# Designing a helical minibinder against SpoVG

The bacterial septation protein SpoVG poses a problem of mixed chemistry. At this site, its strands present aromatic rings among charged and polar groups, with loops alongside. A binder must cover the greasy surfaces while giving the polar groups partners to replace the water they lose.

Target sequence: MQITDVRIQIIKSPRNKLMAFASLTIDDALVIKDFQIFSATSGCFVGMPSRKMPDGTWRETVFAISTELSEQIKQTILRAYEDEINKPENRPDHNP

Starting minibinder, 81 residues: GPSAADQIQMVLAKMRNQLRRGRPTRPEAAIYSDLLSELMVELEAEIEAAGGETPESAARVARLRREIREVEDEFRRYLAQ

Modelled complex:
């Protein structure tokens, strides 16, 4: 099982700690959407795709069973996010 | 996009999954603690921007603080083993 593509959608006017969404393509065949990137002072956190339940809580709809895959997903998304925010068109002093 | 309260619940869901799977770590616990604390500040700012606290928003804040305390206590107990 291989992650064959990662797409980052940076939130242009973030209000809270949620900074971006991500999608993964698995084996050029399956797309999983709506990963979240949260930014805190001590580091970034990757949120798994989740659904809001009627009681207001959230439940993950996708998660990795193995620790190895969980780390691979996290590092792949965070690397892509860092690359995306460091592009000249996305730097704060470069954006309109 | 998700409100601060929604984001808090998303973080708690991840933490609860890690506890269920026996996988908490100290570096992640620090990130979660900072994120939850920062999001609670954002929630209170959202309440102030909406015209200030109401009985409903006060009750929601109190419930979220209890949920955060409970999950963080469970994380702490796991990591102390």
């Amino acid at each position: 099982m291989q992650i064959t593509d990662v797409r980052i959608q940076i939130i242009k006017s973030p209000r809270n700690k949620l900074m971006a969404f991500a999608s993964l393509t698995i084996d050029d065949a399956l797309v999983i959407k709506d990963f979240q990137i949260f930014s805190a002072t001590s580091g970034c956190f990757v949120g798994m795709p989740s659904r809001k339940m009627p009681d207001g809580t959230w439940r993950e709809t996708v998660f990795a069973i193995s620790t190895e895959l969980s780390e691979q997903i996290k590092q792949t998304i965070l690397r892509a996010y860092e690359d995306e925010i460091n592009k000249p068109e996305n730097r704060p002093d470069h954006n309109p | 996009g998700p409100s601060a309260a929604d984001q808090i619940q998303m973080v708690l869901a991840k933490m609860r999954n890690q506890l269920r799977r026996g996988r908490p770590t100290r570096p992640e616990a620090a990130i979660y603690s900072d994120l939850l604390s920062e999001l609670m500040v954002e929630l209170e700012a959202e309440i102030e921007a909406a015209g200030g606290e109401t009985p409903e928003s006060a009750a929601r804040v109190a419930r979220l603080r209890r949920e955060i305390r409970e999950v963080e206590d469970e994380f702490r107990r796991y990591l102390a083993q």

All structures and outcomes here are computed predictions, plausible but untested by experiment. Each candidate is compared with the parent sequence, meaning the best design so far. Target residues are labelled as such; all others belong to the binder.

## The target's lysines

Asp6, in helix 1, forms a salt bridge with target Lys52 and rests against target Trp58. Glu28, in helix 2, pairs with target Lys74. Does mutating aspartate 6 to glutamate and glutamate 28 to aspartate give a tighter or looser predicted binder?

Prediction: Neither; modelled affinity is about the same, and the parent sequence stays. Both salt bridges survive, position 6 leaves target Trp58, and Arg21 pairs with target Glu60. Flexible lysines can probably accommodate acids of either length.

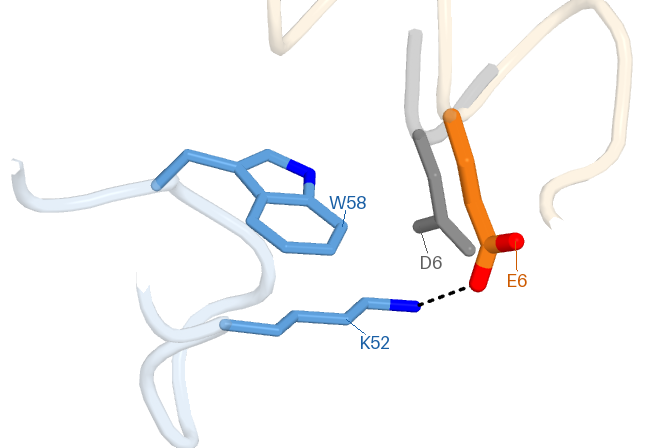
Aspartate 6 to glutamate, with the old side chain gray, the new one orange, and target Lys52 and Trp58 blue. Only one of the repeated predictions is pictured each time, with dashes for its possible hydrogen bonds; the description keeps to bonds found in a majority of the models.

Leu39, in helix 2, lies against target Lys17. Would you estimate that leucine 39 to lysine strengthens, weakens or preserves binding?

Prediction: It weakens binding greatly, by this estimate. No reliable bound arrangement emerges, so there are no contacts to inspect. Plausibly, leucine suits the hydrocarbon stem of the target lysine, whereas another positive charge repels its tip.

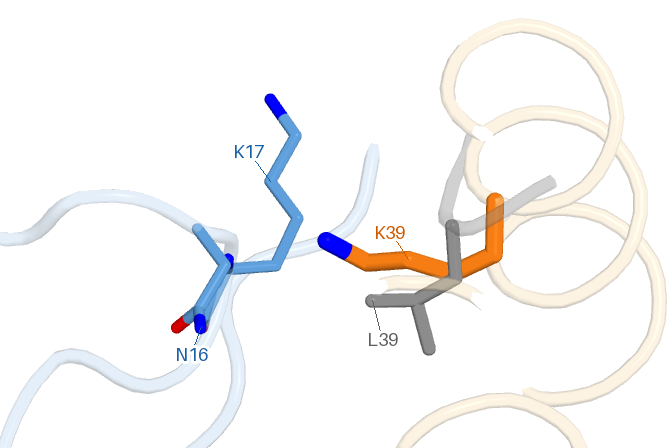
Leucine 39 to lysine, beside target Asn16 and Lys17.

Glu42, farther along helix 2, touches target Asn16. Does glutamate 42 to aspartate reduce predicted binding?

Prediction: No, it increases it, and this candidate becomes the parent sequence. Asp42 keeps that contact and forms a salt bridge with target Lys17, which Glu38 gives up. Arg23 also gains contact with target Ser66. The shorter acid may place its charge more favorably beside the lysine.

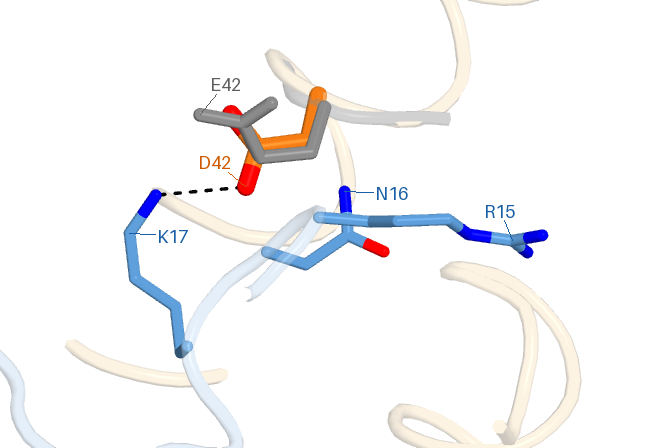
Glutamate 42 to aspartate, beside target Arg15, Asn16 and Lys17.

## Helix 1 and its neighbors

Ser3, before helix 1, grazes target Arg15 and Asn16. Arg23, in the loop after it, contacts target Ile65, Ser66 and Thr67, hydrogen-bonding to the isoleucine's backbone. What are serine 3 to glutamine and arginine 23 to glutamine likely to do to binding?

Prediction: Likely diminish it. Gln3 only brushes target Arg15, while Gln23 bonds to the backbone of target Ala64 and Ile65 but loses the packing. Pro2, Asp6 and Gln7 also lose contacts, though Lys14 gains some. Reduced packing may explain the result, but neither mutation is tested alone.

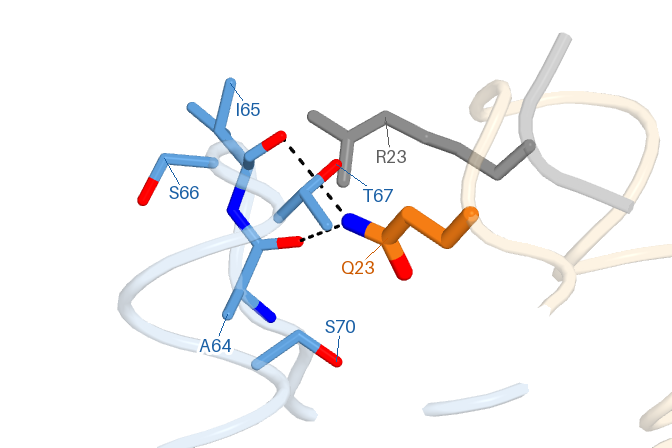
Arginine 23 to glutamine, near target Ala64, Ile65, Ser66 and Thr67.

Val11, in helix 1, just reaches target Phe45. Is valine 11 to methionine a mutation you would regret ordering, judging by predicted binding?

Prediction: Probably; computed binding gets worse. Met11 settles against target Phe38 and Phe45, but Gln7 loses its hydrogen bonds to the backbone of target Lys17 and Leu18. The larger side chain may shift the helix, gaining local contact at a neighbor's expense.

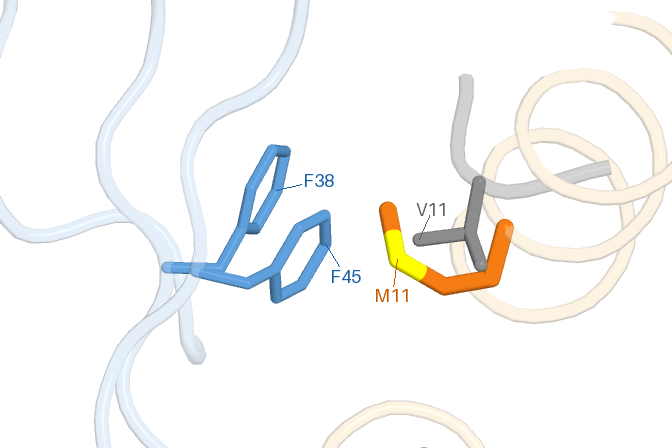
Valine 11 to methionine, beside target Phe38 and Phe45.

Asp6 still pairs with target Lys52 and touches target Trp58. Relative to the parent sequence, is the aspartate 6 to phenylalanine candidate expected to bind more tightly or more loosely?

Prediction: Far more loosely. The model cannot place this binder with confidence. Phenylalanine cannot form the salt bridge, and its ring may also be too bulky here.

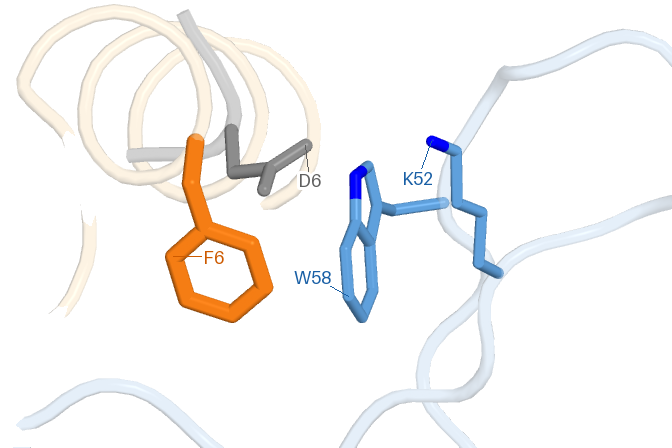
Aspartate 6 to phenylalanine, beside target Lys52 and Trp58.

Along helix 1 from Asp6 and its salt bridge, Arg21 leans on target Phe63 and Ile65 and bonds to the latter's backbone. By your estimate, do aspartate 6 to glutamate and arginine 21 to asparagine strengthen, weaken or preserve binding?

Prediction: They weaken it, by this estimate. Glu6 retains both of the aspartate's partners, while Asn21 scarcely reaches target Phe63 and Ile65. Lost packing at position 21 seems the likelier cause, although the paired mutations leave that unproven.

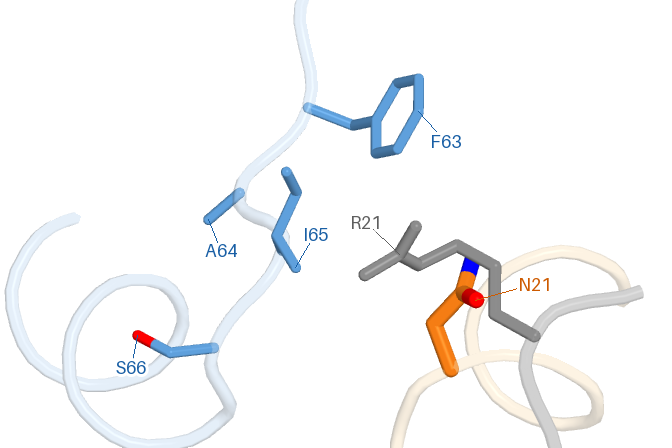
Arginine 21 to asparagine, near target Phe63 and Ile65.

Gln7, in helix 1, nestles against target Asn16, Leu18 and Phe38, hydrogen-bonding to that asparagine and to the backbone of target Lys17 and Leu18. Tyr32, in helix 2, contacts target Phe45. Do glutamine 7 to tryptophan and tyrosine 32 to arginine reduce predicted binding?

Prediction: Yes, they reduce it. Trp7 touches target Asn16 and Lys17 without the hydrogen bonds. Arg32 still meets target Phe45 but brings positive charge near target Lys74. Either change could be costly.

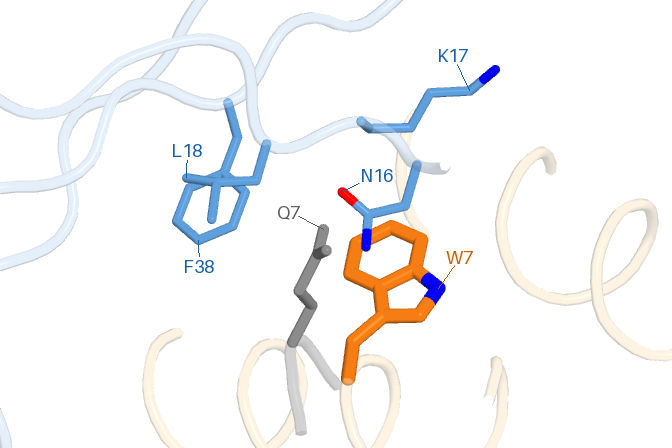
Glutamine 7 to tryptophan, among target Asn16, Lys17, Leu18 and Phe38.

With Arg21 against target Phe63 and Ile65, and Tyr32 against target Phe45, what are arginine 21 to histidine and tyrosine 32 to glutamine likely to do to binding?

Prediction: Likely enhance it greatly, and both enter the parent sequence. His21 keeps target Phe63, and Gln32 keeps target Phe45. Val11 now sits against target Phe45 too, and Lys14 reaches target Met48 and the backbone of target Val46, while Arg23 and Asp42 lose contacts. Smaller side chains may let the helices seat better, but the contacts do not fully explain so large a gain, and neither mutation can take sole credit.

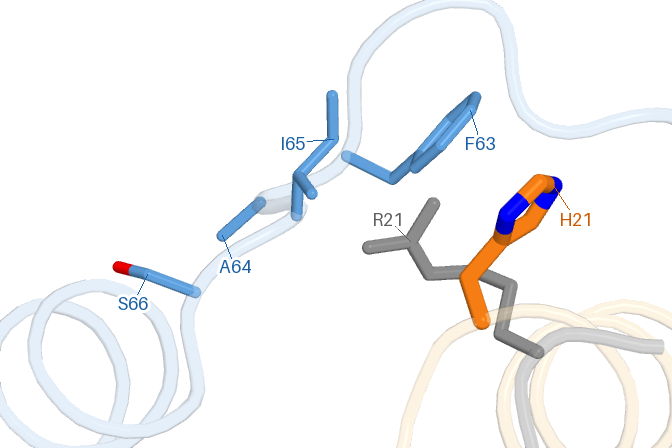
Arginine 21 to histidine, near target Phe63 and Ile65.

Asp6 retains target Lys52 and Trp58, and Gln7 its hydrogen bonds to target Asn16 through Leu18. Would you expect to regret ordering aspartate 6 to alanine with glutamine 7 to tyrosine?

Prediction: Probably; modelled binding gets worse. Ala6 makes no lasting contact. Tyr7 lies against target Asn16, Lys17 and Phe38 but keeps only the hydrogen bond to that lysine's backbone. Pro2 and Gln9 lose packing as well. Polar losses at either mutated position could contribute.

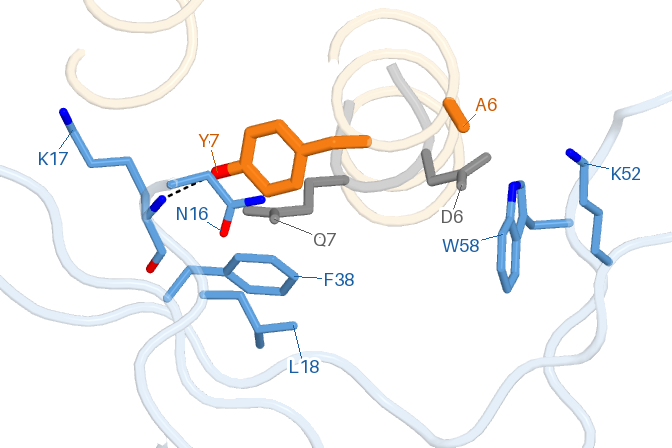
Glutamine 7 to tyrosine and aspartate 6 to alanine, with target Asn16, Lys17, Leu18, Phe38, Lys52 and Trp58.

Consider Gln7 alone, hydrogen-bonded to that same target loop. Does glutamine 7 to arginine give a tighter or looser predicted binder?

Prediction: Much looser. Arg7 touches target Leu18 and Phe38 but makes none of glutamine's hydrogen bonds. A neutral amide both donates and accepts such bonds, which probably suits this loop better than arginine or an aromatic ring does.

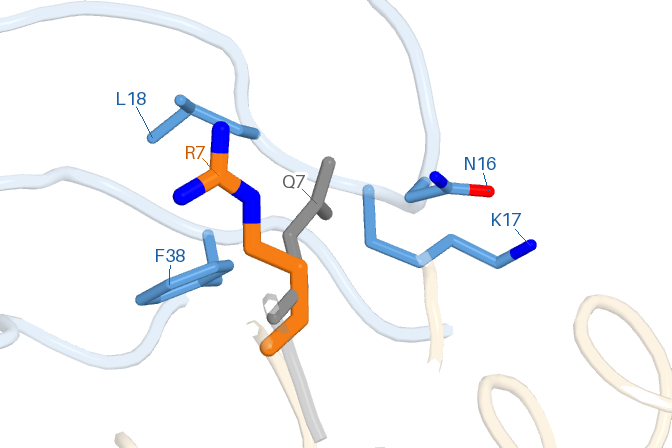
Glutamine 7 to arginine, among target Asn16, Lys17, Leu18 and Phe38.

## The loop between helices 1 and 2

In the current parent sequence, Arg23 has no consistent partner on the target. What is your estimate for arginine 23 to leucine: stronger, weaker or unchanged binding?

Prediction: Stronger, by this estimate, and Leu23 is carried forward. It rests on target Ile65 and Ser66, and His21 now reaches that isoleucine too. Together they probably shield a small hydrophobic patch from water.

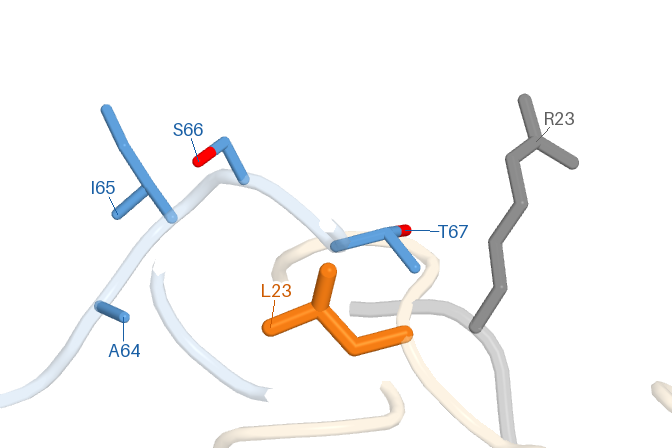
Arginine 23 to leucine, near target Ile65 and Ser66.

Leu23 now covers target Ile65 and Ser66. Does leucine 23 to aspartate reduce predicted binding?

Prediction: Yes, it reduces it. Asp23 hydrogen-bonds to target Ser70, but both it and His21 lose contact with target Ile65. The new polar bond apparently cannot repay the lost nonpolar packing.

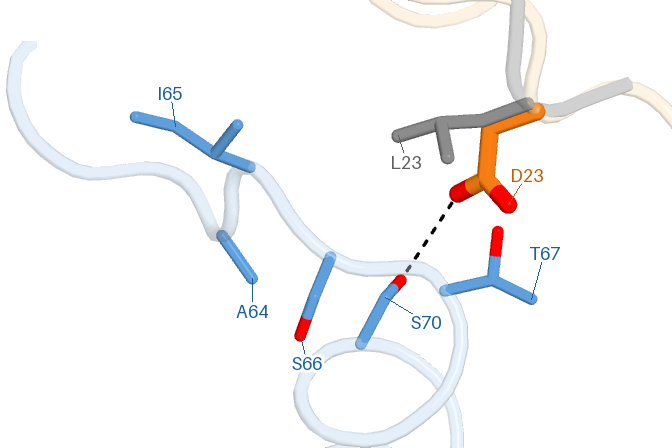
Leucine 23 to aspartate, near target Ile65, Ser66 and Ser70.

## The middle of helix 2

Leu35 sits among target Lys17, Phe38, Ala40 and Phe45. Glu38 touches target Lys17 and Ala40 and hydrogen-bonds to the side chain and backbone of target Thr41. What are leucine 35 to isoleucine and glutamate 38 to methionine likely to do to binding?

Prediction: Likely diminish it. Ile35 no longer reaches target Ala40, and Met38 preserves the packing without the hydrogen bonds. The altered branching, the missing carboxylate or both may be responsible.

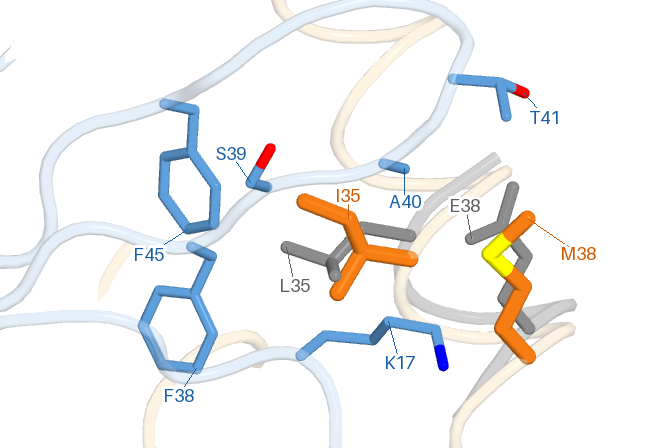
Leucine 35 to isoleucine and glutamate 38 to methionine, with target Lys17, Phe38, Ala40, Thr41 and Phe45.

Glu38 remains bonded to target Thr41 in the parent sequence. Judging by predicted binding, would you regret ordering glutamate 38 to lysine?

Prediction: Probably; expected binding declines. Lys38 touches only target Lys17, though Asp34 picks up a bond to the backbone of target Thr41. Like methionine, lysine lacks glutamate's hydrogen-bond-accepting oxygens, which suggests that they matter here.

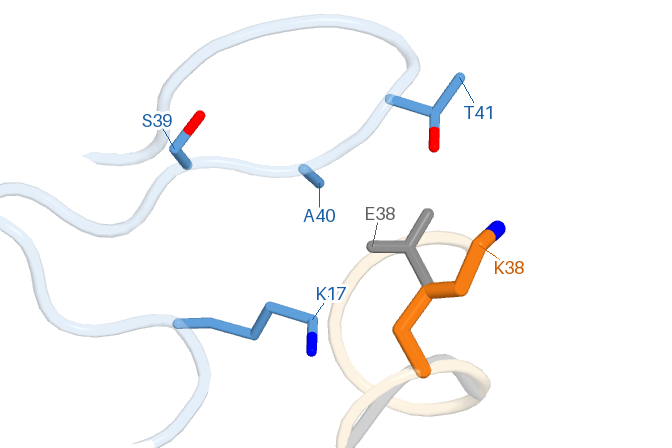
Glutamate 38 to lysine, beside target Lys17, Ala40 and Thr41.

## The binder's amino terminus

Pro2, ahead of helix 1, rests on target Leu18. Is the proline 2 to tyrosine candidate predicted to bind more tightly or more loosely?

Prediction: Neither; computed affinity roughly matches the parent sequence, which keeps Pro2. Tyr2 reaches target Leu18, Phe21 and Trp58. The contacts do not explain why this broader packing brings no gain.

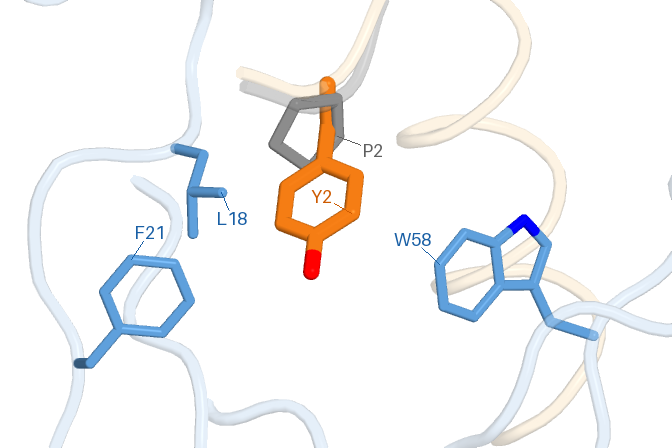
Proline 2 to tyrosine, beside target Leu18, Phe21 and Trp58.

## The whole interface

The best design combines glutamate 42 to aspartate, arginine 21 to histidine, tyrosine 32 to glutamine and arginine 23 to leucine. Its predicted binding is far better than the starting design's, and its interface is modelled with confidence.

Best sequence: GPSAADQIQMVLAKMRNQLRHGLPTRPEAAIQSDLLSELMVDLEAEIEAAGGETPESAARVARLRREIREVEDEFRRYLAQ

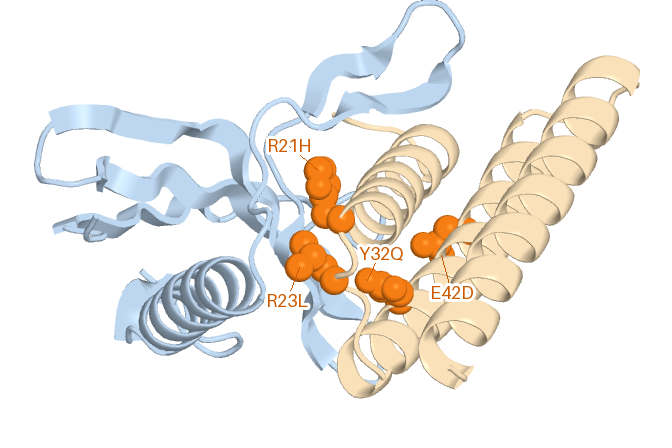
The whole final complex, with the target pale blue, the binder pale orange, and side chains that differ from the start as orange spheres.

The predictions favor a nonpolar center ringed by well-placed polar groups. Met10, Val11 and Leu35 together cover target Phe38, Phe45 and Trp58, with compact valine preferred over methionine at 11. Around them, the favored side chains are an acid at 6 for target Lys52, glutamine at 7 for target Asn16 through Leu18, glutamate at 38 for target Thr41, and aspartate at 42 for target Lys17. Leucine suits position 23, against target Ile65, and position 39, against target Lys17. His21 and Gln32 are favored as a pair.

The predictions argue against positive charge at 7, 38 or 39, an aromatic ring at 6, an acid at 23, and added bulk that costs Gln7 its hydrogen bonds.